The target is a deazaflavin-dependent nitroreductase family protein from Actinomycetes.

Target sequence: MSGPAKNAVHYLPPGRVTRVLNRVVGALTRRGLSMWGSRVLSVPGRTTGIMRSTPVNVLSLDGEQYLVAARGTTEWVRNLRAARTGRLTVGRREQWFDGIEVLDDARLPVLRAYLRRWGWEVGAYFDGVTADASDDELRVAAARHPVFRIVATDPPTAG

Starting nanobody, numbered sequentially along its chain: EVQLVESGGGLVQPGGSLRLSCAASGFDFIQFYISWVRQAPGKGLEWIGRISKFGYTNYNPSLKSLVTISRDNSKNTLYLQMNSLRAEDTATYYCATLAGFFGILFPLYWGQGTTVTVSS

This is the structural model for those sequences.
Amino acid sequence: MSGPAKNAVHYLPPGRVTRVLNRVVGALTRRGLSMWGSRVLSVPGRTTGIMRSTPVNVLSLDGEQYLVAARGTTEWVRNLRAARTGRLTVGRREQWFDGIEVLDDARLPVLRAYLRRWGWEVGAYFDGVTADASDDELRVAAARHPVFRIVATDPPTAG
Amino acid sequence: EVQLVESGGGLVQPGGSLRLSCAASGFDFIQFYISWVRQAPGKGLEWIGRISKFGYTNYNPSLKSLVTISRDNSKNTLYLQMNSLRAEDTATYYCATLAGFFGILFPLYWGQGTTVTVSS
């Protein structure tokens, strides 16, 4: 999967793409990203209050939605812990949410499902732990990869 | 409208360094993988490397020691740093976006290219 483009990616030839084709491809791509769970996460900075954005993949599992910190305890994790709320966007669609950090072994089925779906994309951050790993291996990974459950909320109001 | 505009090309001496930029607009840059690809005169396309939406890089093994790809999501800009340039690095350099879903990277948008000439 990694390495030269010929095995993983098919490039369109340069110079033959029209504006109409680009608009159609753009619309189909946005739909595909949305259906796959790709979102932009925005969380207020814990010091500045300024919204900070990062790409995430939202996992749906058993009627609930989750975020997994593939890169570990980065700034968005620290900001979400502090604010407990954030915003997810794709295209013009926007959803505010409360983030509830998942603790203990409740994280394990979430991590397994996340790695099954996105291991091809984020596997490098998990030090060889895959969806087929034992519960003990996933428990070790859970210590390094915070998990949040998403509870949809209305947008904040001005009052 | 979607635009990708490469810049920073030009004439450079052998052994020199050059930084190319790819400025993106009209789409949500932060959600995309971006690749650098080049085409030397009379040759086919050669993949240089890719940076994921999360910042993870993969490089063509033959070029890995000579290039560095980075992105600045706040400026919607992708960079290619090239060092120790040789005559065979003379090419048109393109950025191309990719979206990842269903376990596959799908190519989407392609720039017009910027030309680098390595000559004495």

All structures and binding outcomes described here are computational predictions, and none comes from an assay.

## Round 1: Changes around the binding loops

The first round combines Ser35→Asn/Gly55→Tyr/Gly103→Asn/Tyr109→Trp. Ser35 in CDR1 hydrogen-bonds to target Tyr11. The others only graze the target: Gly55 in CDR2 at Tyr125, and in CDR3, Gly103 at Trp36 and Trp120, and Tyr109 at Asn22 and Gly26.

The variant ranks far below the starting design, which remains the current lead. No reliable binding arrangement emerges. Every replacement adds bulk, so crowding is plausible, but no single change can be blamed.

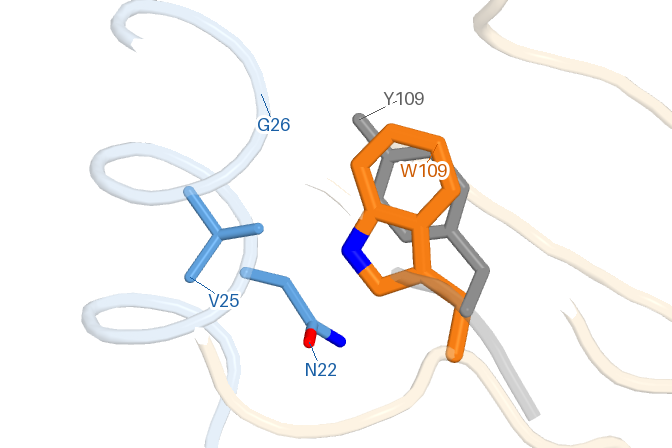
Binder Tyr109→Trp, with the old side chain in gray, the new one in orange, and target Asn22, Val25 and Gly26 in blue. Each close-up shows one of several predicted models, with close polar atoms joined by dashes; the description keeps to bonds found in a majority of the models.

## Round 2: A hydroxyl in CDR1

Phe32→Tyr adds a hydroxyl to a ring resting against Thr29 and Leu33 in a helical part of the target.

By the model, this nanobody is much less likely to bind, and its placement becomes uncertain. With the present CDR1 neighbours, the polar group may be hard to accommodate.

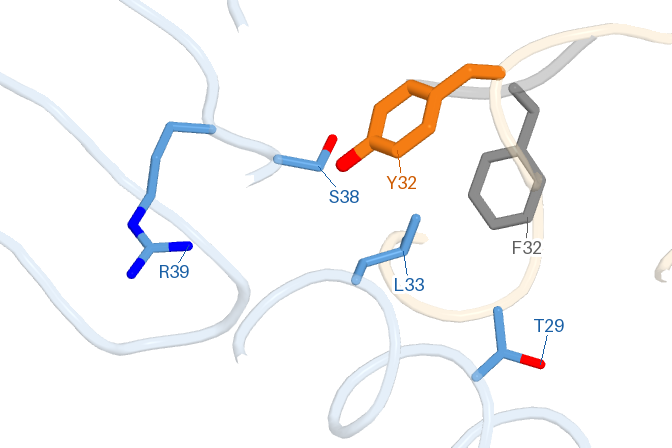
Binder Phe32→Tyr beside target Thr29, Leu33, Ser38 and Arg39.

## Round 3: Positions 35 and 54

Ser35→Asp/Phe54→Tyr alters the serine bonded to target Tyr11 and a CDR2 ring lodged among target Pro55, Glu121, Val122 and Tyr125.

The pair ranks far worse and yields no dependable complex. Burying a new charge or hydroxyl could be costly, although the two effects are not separated.

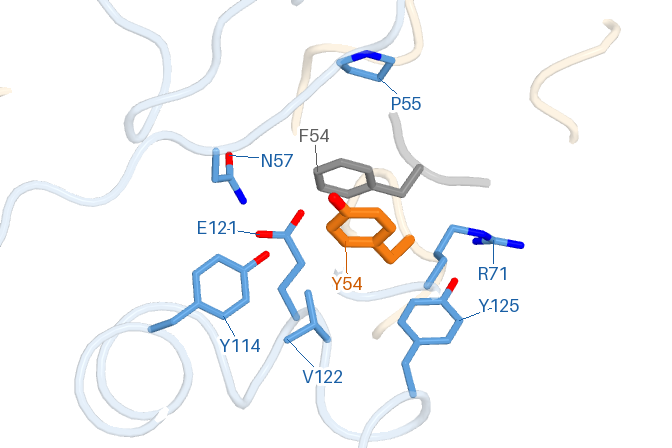
Binder Phe54→Tyr among target Pro55, Asn57, Glu121, Val122 and Tyr125.

## Round 4: CDR2 and position 103

Next comes Lys53→Arg/Phe54→Leu/Tyr56→Gln/Gly103→Ala. Lys53 hydrogen-bonds to target Ser38 and Asn57 and forms a salt bridge with Glu121. Both it and Phe54 touch target Pro55, while Tyr56 meets target Ala124 and Gly103 makes little contact.

The modelled interaction gets much weaker, with no credible placement. Arginine keeps the charge but changes the hydrogen-bonding geometry, and leucine lacks the flat ring; either might disturb a close fit.

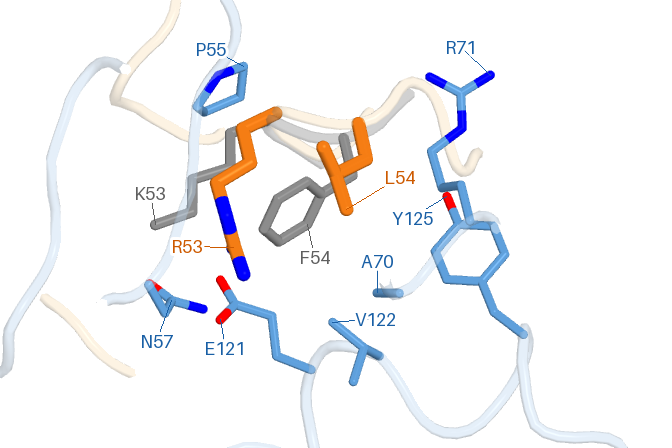
Binder Lys53→Arg/Phe54→Leu with target Pro55, Asn57, Glu121 and Tyr125.

## Round 5: The ring at position 102

Phe102→Leu replaces a CDR3 ring that lies against target Trp36.

This change alone ranks far lower, and the model cannot place the binder with confidence. Since leucine is also hydrophobic, the tryptophan probably favors the reach or broad face of an aromatic partner.

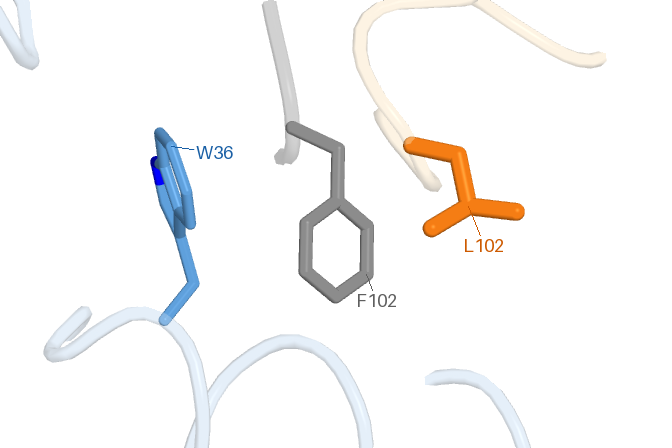
Binder Phe102→Leu next to target Trp36.

## Round 6: Pairs in CDR1 and CDR3

The changes are Asp28→Glu/Ile30→Met/Leu105→Pro/Pro107→Leu. Asp28 skims target Val40, and Ile30 covers the target's strand residues Val40, Ser53, Thr54 and Pro55. Leu105 and Pro107 contact target Trp120 and Tyr11, respectively.

Binding is much less likely by the model, which finds no trustworthy arrangement. Moving a proline may reshape the CDR3 backbone, though this round isolates no cause.

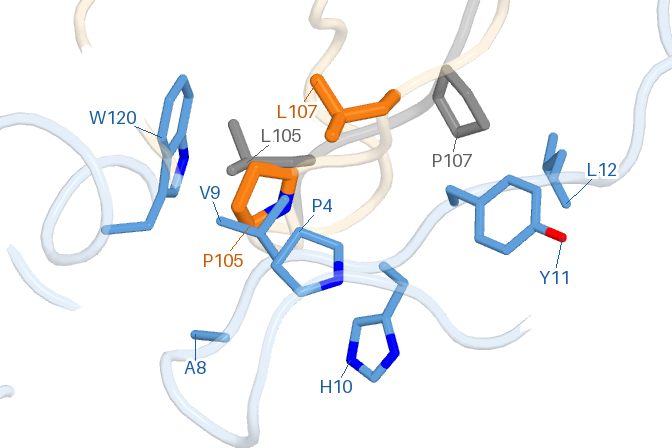
Binder Leu105→Pro/Pro107→Leu with target residues including Tyr11 and Trp120.

## Round 7: The ring at position 56

Tyr56→Leu puts an aliphatic side chain where a CDR2 ring leans on the target's helical Ala124.

The variant ranks better and becomes the current lead. Leu56 touches both Ala124 and Tyr125 of the target, suggesting that a compact, branched group fits this helix more closely. Elsewhere, framework Trp47 loses contact with target Pro4.

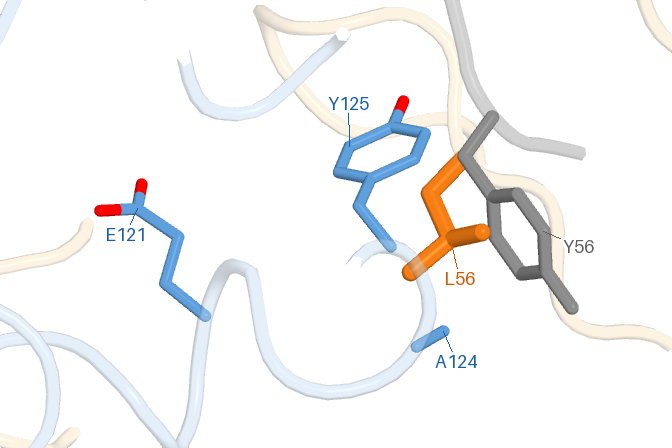
Binder Tyr56→Leu beside target Glu121, Ala124 and Tyr125.

## Round 8: Position 33 and CDR3

This round tests Tyr33→Ser/Phe102→Gly/Gly103→Lys/Leu108→Gly. Tyr33 hydrogen-bonds to target Glu121, Phe102 and, faintly, Gly103 meet target Trp36, and Leu108 rests on target Val25 and Thr29.

The design falls far below the current lead in rank and has no well-defined pose. Stripping away three large side chains probably removes too much packing surface, and the new glycines may loosen CDR3.

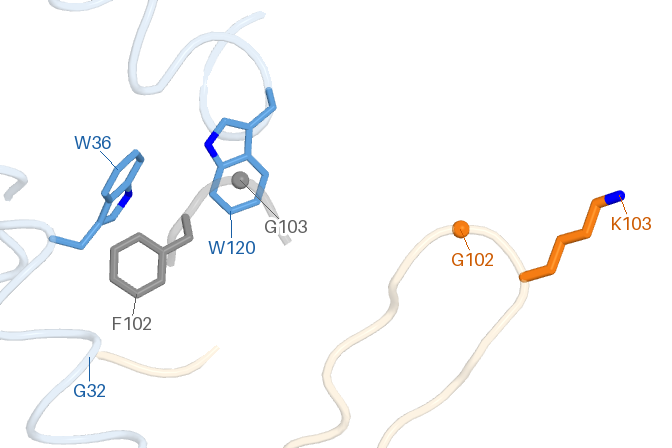
Binder Phe102→Gly/Gly103→Lys near target Gly32, Trp36 and Trp120.

## Round 9: Neighbours in CDR2

Gly55→Trp/Leu56→Ile enlarges a residue that scarcely reaches target Tyr125 and moves the branch point of the leucine against target Ala124 and Tyr125.

The modelled interaction gets stronger, and both changes are carried forward. Trp55 lies against target Pro55 and Arg71, while Ile56 adds target Val122. Binder Phe54 gains contact with target Asn57, although binder Gln31 loses a hydrogen bond to target Ser38. Broader packing likely explains the gain, but neither change can claim it alone.

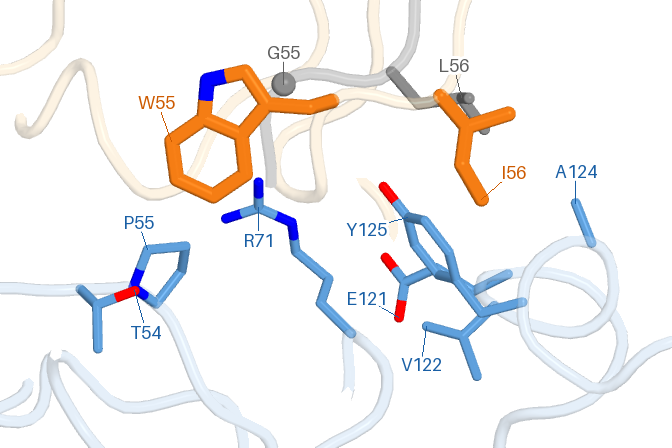
Binder Gly55→Trp/Leu56→Ile with target Pro55, Arg71, Val122, Ala124 and Tyr125.

## Round 10: Positions 30 and 54

Ile30→Leu/Phe54→Asn alters two residues that share target Pro55. Ile30 lies across the target's strands. Phe54 also touches target Val56, Asn57, Glu121 and Val122, with a backbone hydrogen bond to Tyr125.

The result ranks far worse, without a convincing complex. A small amide probably cannot fill the ring's space, though altered branching at position 30 may contribute.

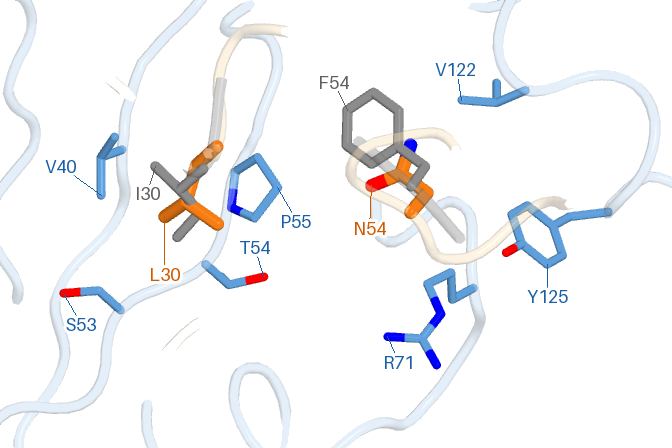
Binder Ile30→Leu/Phe54→Asn with target Val40, Pro55, Val122 and Tyr125.

## Round 11: Positions 58 and 102

In Asn58→Lys/Phe102→Gly, the CDR2 asparagine has no consistent partner, whereas the phenylalanine now contacts target Met35 and Trp36.

This variant ranks lower than the current lead. Lys58 reaches target Pro4 and Gln31 regains its bond to target Ser38, but Gly102 only brushes target Trp36. Binder Ile56 and Leu105 also lose target Ala124 and Trp120, respectively. As in round 5, the missing ring is a likely cause.

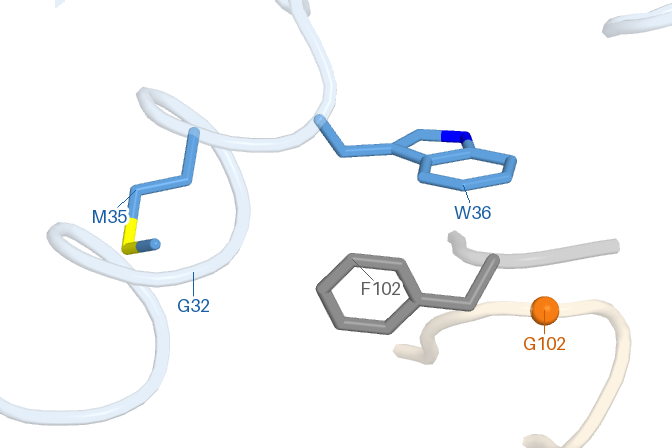
Binder Phe102→Gly beside target Gly32, Met35 and Trp36.

## Round 12: Along CDR1

Asp28→Glu/Ile30→Met/Phe32→Tyr/Ile34→Met changes alternate CDR1 residues. Asp28 lies at the edge of target Val40, Ile30 covers the target's strands, Phe32 now rests only on target Thr29, and Ile34 has no stable contact.

By the model, the combination is more likely to bind, and it becomes the current lead. Glu28 settles against target Val40, Met30 keeps the strand contacts, and Tyr32 meets target Thr29 and Leu33. Met34 still has no steady partner.

Fuller packing may account for the gain. Yet Phe32→Tyr alone ranks far worse in round 2, so its effect apparently depends on its neighbours or on the revised CDR2. The contacts do not reveal which.

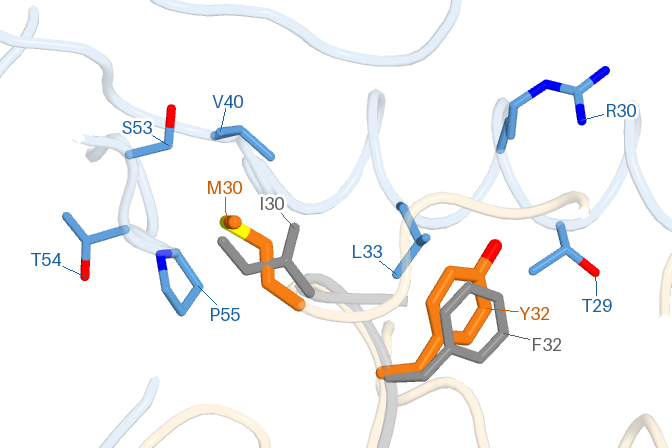
Binder Ile30→Met/Phe32→Tyr with target Thr29, Leu33, Val40 and Pro55.

## Round 13: Positions 53 and 103

Lys53→Ile/Gly103→Phe replaces the lysine bonded to target Ser38 and Asn57, and the glycine lying near target Trp36 and Trp120.

The ranking drops sharply, and no pose is predicted reliably. Isoleucine cannot make the lysine's side-chain hydrogen bonds, and a ring at position 103 may not fit; either could be responsible.

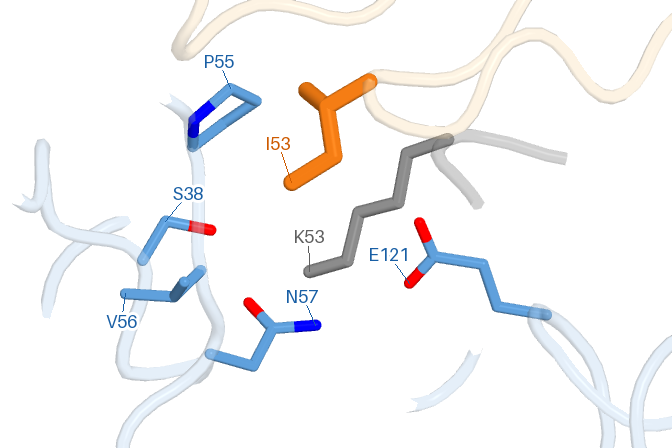
Binder Lys53→Ile among target Ser38, Pro55, Asn57 and Glu121.

## Round 14: The CDR1 tyrosines

Tyr32→Lys/Tyr33→Val exchanges one ring lying on target Thr29 and Leu33 and another that hydrogen-bonds to target Glu121.

The modelled interaction becomes far weaker, leaving the binder's position unresolved. Valine has no hydroxyl to offer the glutamate, and lysine brings charge to a largely nonpolar patch, so both are plausible causes.

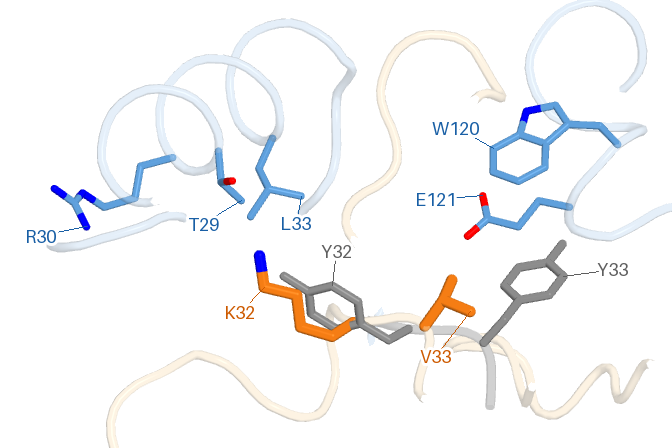
Binder Tyr32→Lys/Tyr33→Val with target Thr29, Leu33, Trp120 and Glu121.

## Round 15: Charges at positions 56 and 100

With Ile56→Arg/Gly100→Glu, charges replace the isoleucine against target Val122, Ala124 and Tyr125 and a CDR3 glycine that grazes target Leu33, Trp36 and Trp120.

The design ranks much lower, and the binder shifts. Glu100 forms a salt bridge with target Arg117 and touches Trp120, while binder Lys53 pairs with target Glu121. However, Arg56 retains only target Ala124, binder Tyr32 loses target Leu33, and binder Phe101 loses target Thr29 and Gly32. The new ion pairs apparently do not repay the lost packing.

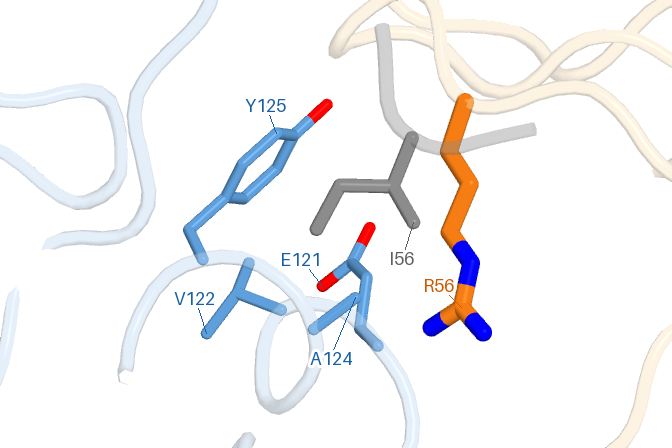
Binder Ile56→Arg beside target Glu121, Val122, Ala124 and Tyr125.

## Round 16: Proline placement in CDR3

Phe101→Pro/Pro107→Leu changes a ring spanning target Thr29, Gly32, Leu33 and Trp36, and a proline now in faint contact with target Ser2.

The model finds binding far less likely. In a displaced pose, Pro101 merely skims target Trp120 and Leu107 has no steady partner. Binder Leu108 and Tyr109 pick up target Val25 and Asn22, which seemingly cannot offset the lost ring or altered backbone.

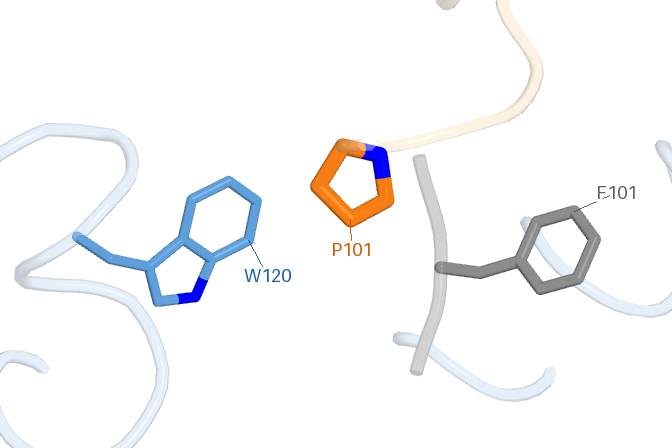
Binder Phe101→Pro with target Trp120.

## Round 17: Positions 55 and 103

Trp55→Glu/Gly103→Pro replaces the indole lying against the target's loop residue Arg71 and the glycine near target Trp36 and Trp120.

This pair ranks far worse. Glu55 forms a salt bridge with target Arg71, but the binder moves. Although CDR3 gains other contacts, its Phe101 leaves target Leu33 and Trp36, and binder Tyr32 leaves target Thr29. Proline may distort the loop, or the ion pair may be a poor substitute for the indole.

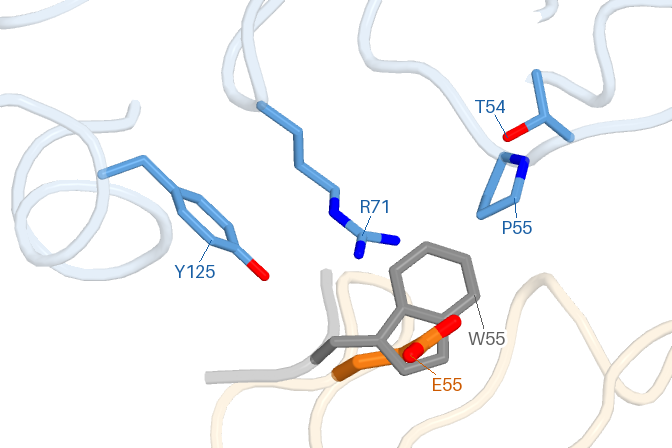
Binder Trp55→Glu near target Thr54, Pro55, Arg71 and Tyr125.

## Round 18: Tyrosines and leucines

The changes are Tyr32→Lys/Tyr33→Lys/Leu105→Thr/Leu108→Asp. On the target, the tyrosines engage Thr29, Leu33 and Glu121, while the leucines cover Trp120 and Thr29.

The modelled interaction weakens greatly, and the current lead is kept. No secure placement is found, probably because charged or polar groups replace so much of the surface that meets the target's helices.

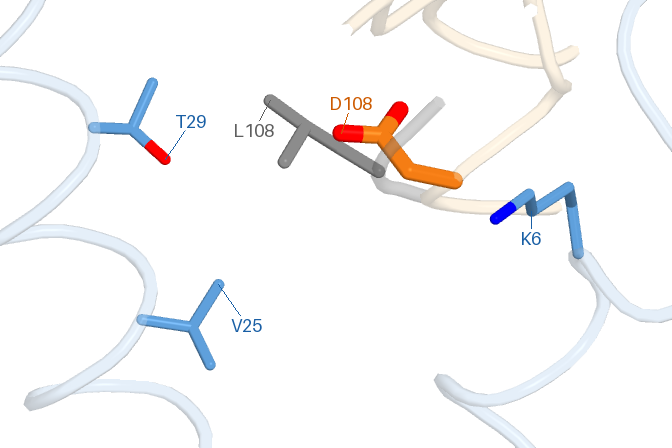
Binder Leu108→Asp with target Lys6, Val25 and Thr29.

## What the predictions favor

The best design is that of round 12, which also carries Trp55 and Ile56 from round 9. It ranks far above the starting nanobody, and its interface is predicted with confidence.

Final sequence: EVQLVESGGGLVQPGGSLRLSCAASGFEFMQYYMSWVRQAPGKGLEWIGRISKFWITNYNPSLKSLVTISRDNSKNTLYLQMNSLRAEDTATYYCATLAGFFGILFPLYWGQGTTVTVSS

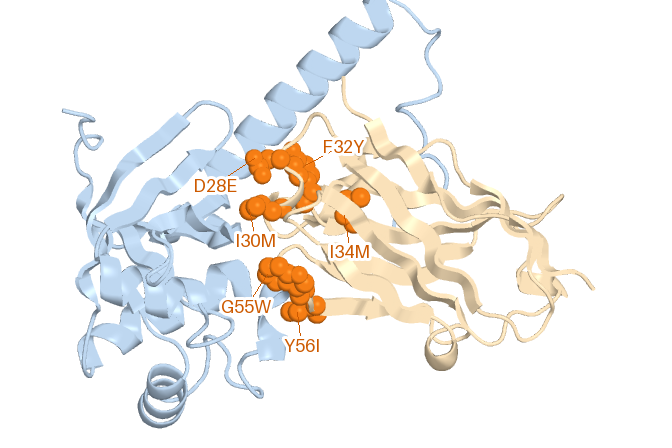
The whole final complex, with the target in pale blue, the binder in pale orange and side chains that differ from the start as orange spheres.

In CDR2, the predictions favor hydrophobic packing beside a polar anchor. Lys53 hydrogen-bonds to target Ser38 and Asn57, Phe54 sits between the target's Pro55 strand and Val122 helix, and Trp55 covers target Arg71. Position 56 suits a branched aliphatic residue against target Ala124 and Tyr125; it is the only CDR2 position tested by a lone change.

In CDR3, they favor aromatic rings at positions 101 and 102 against the target's helical stretch from Thr29 to Trp36, with the most direct evidence for Phe102. Leu105 and Leu108 add nonpolar cover for target Trp120 and Thr29. In CDR1, they favor keeping the hydrogen bond from Tyr33 to target Glu121 and taking Glu28, Met30, Tyr32 and Met34 as a set.

The predictions argue against shrinking the rings at binder positions 33, 54, 101 and 102, or trading packed surface for salt bridges. Moving prolines within CDR3 and replacing Gly103 also look best avoided, although both are tested only alongside other changes.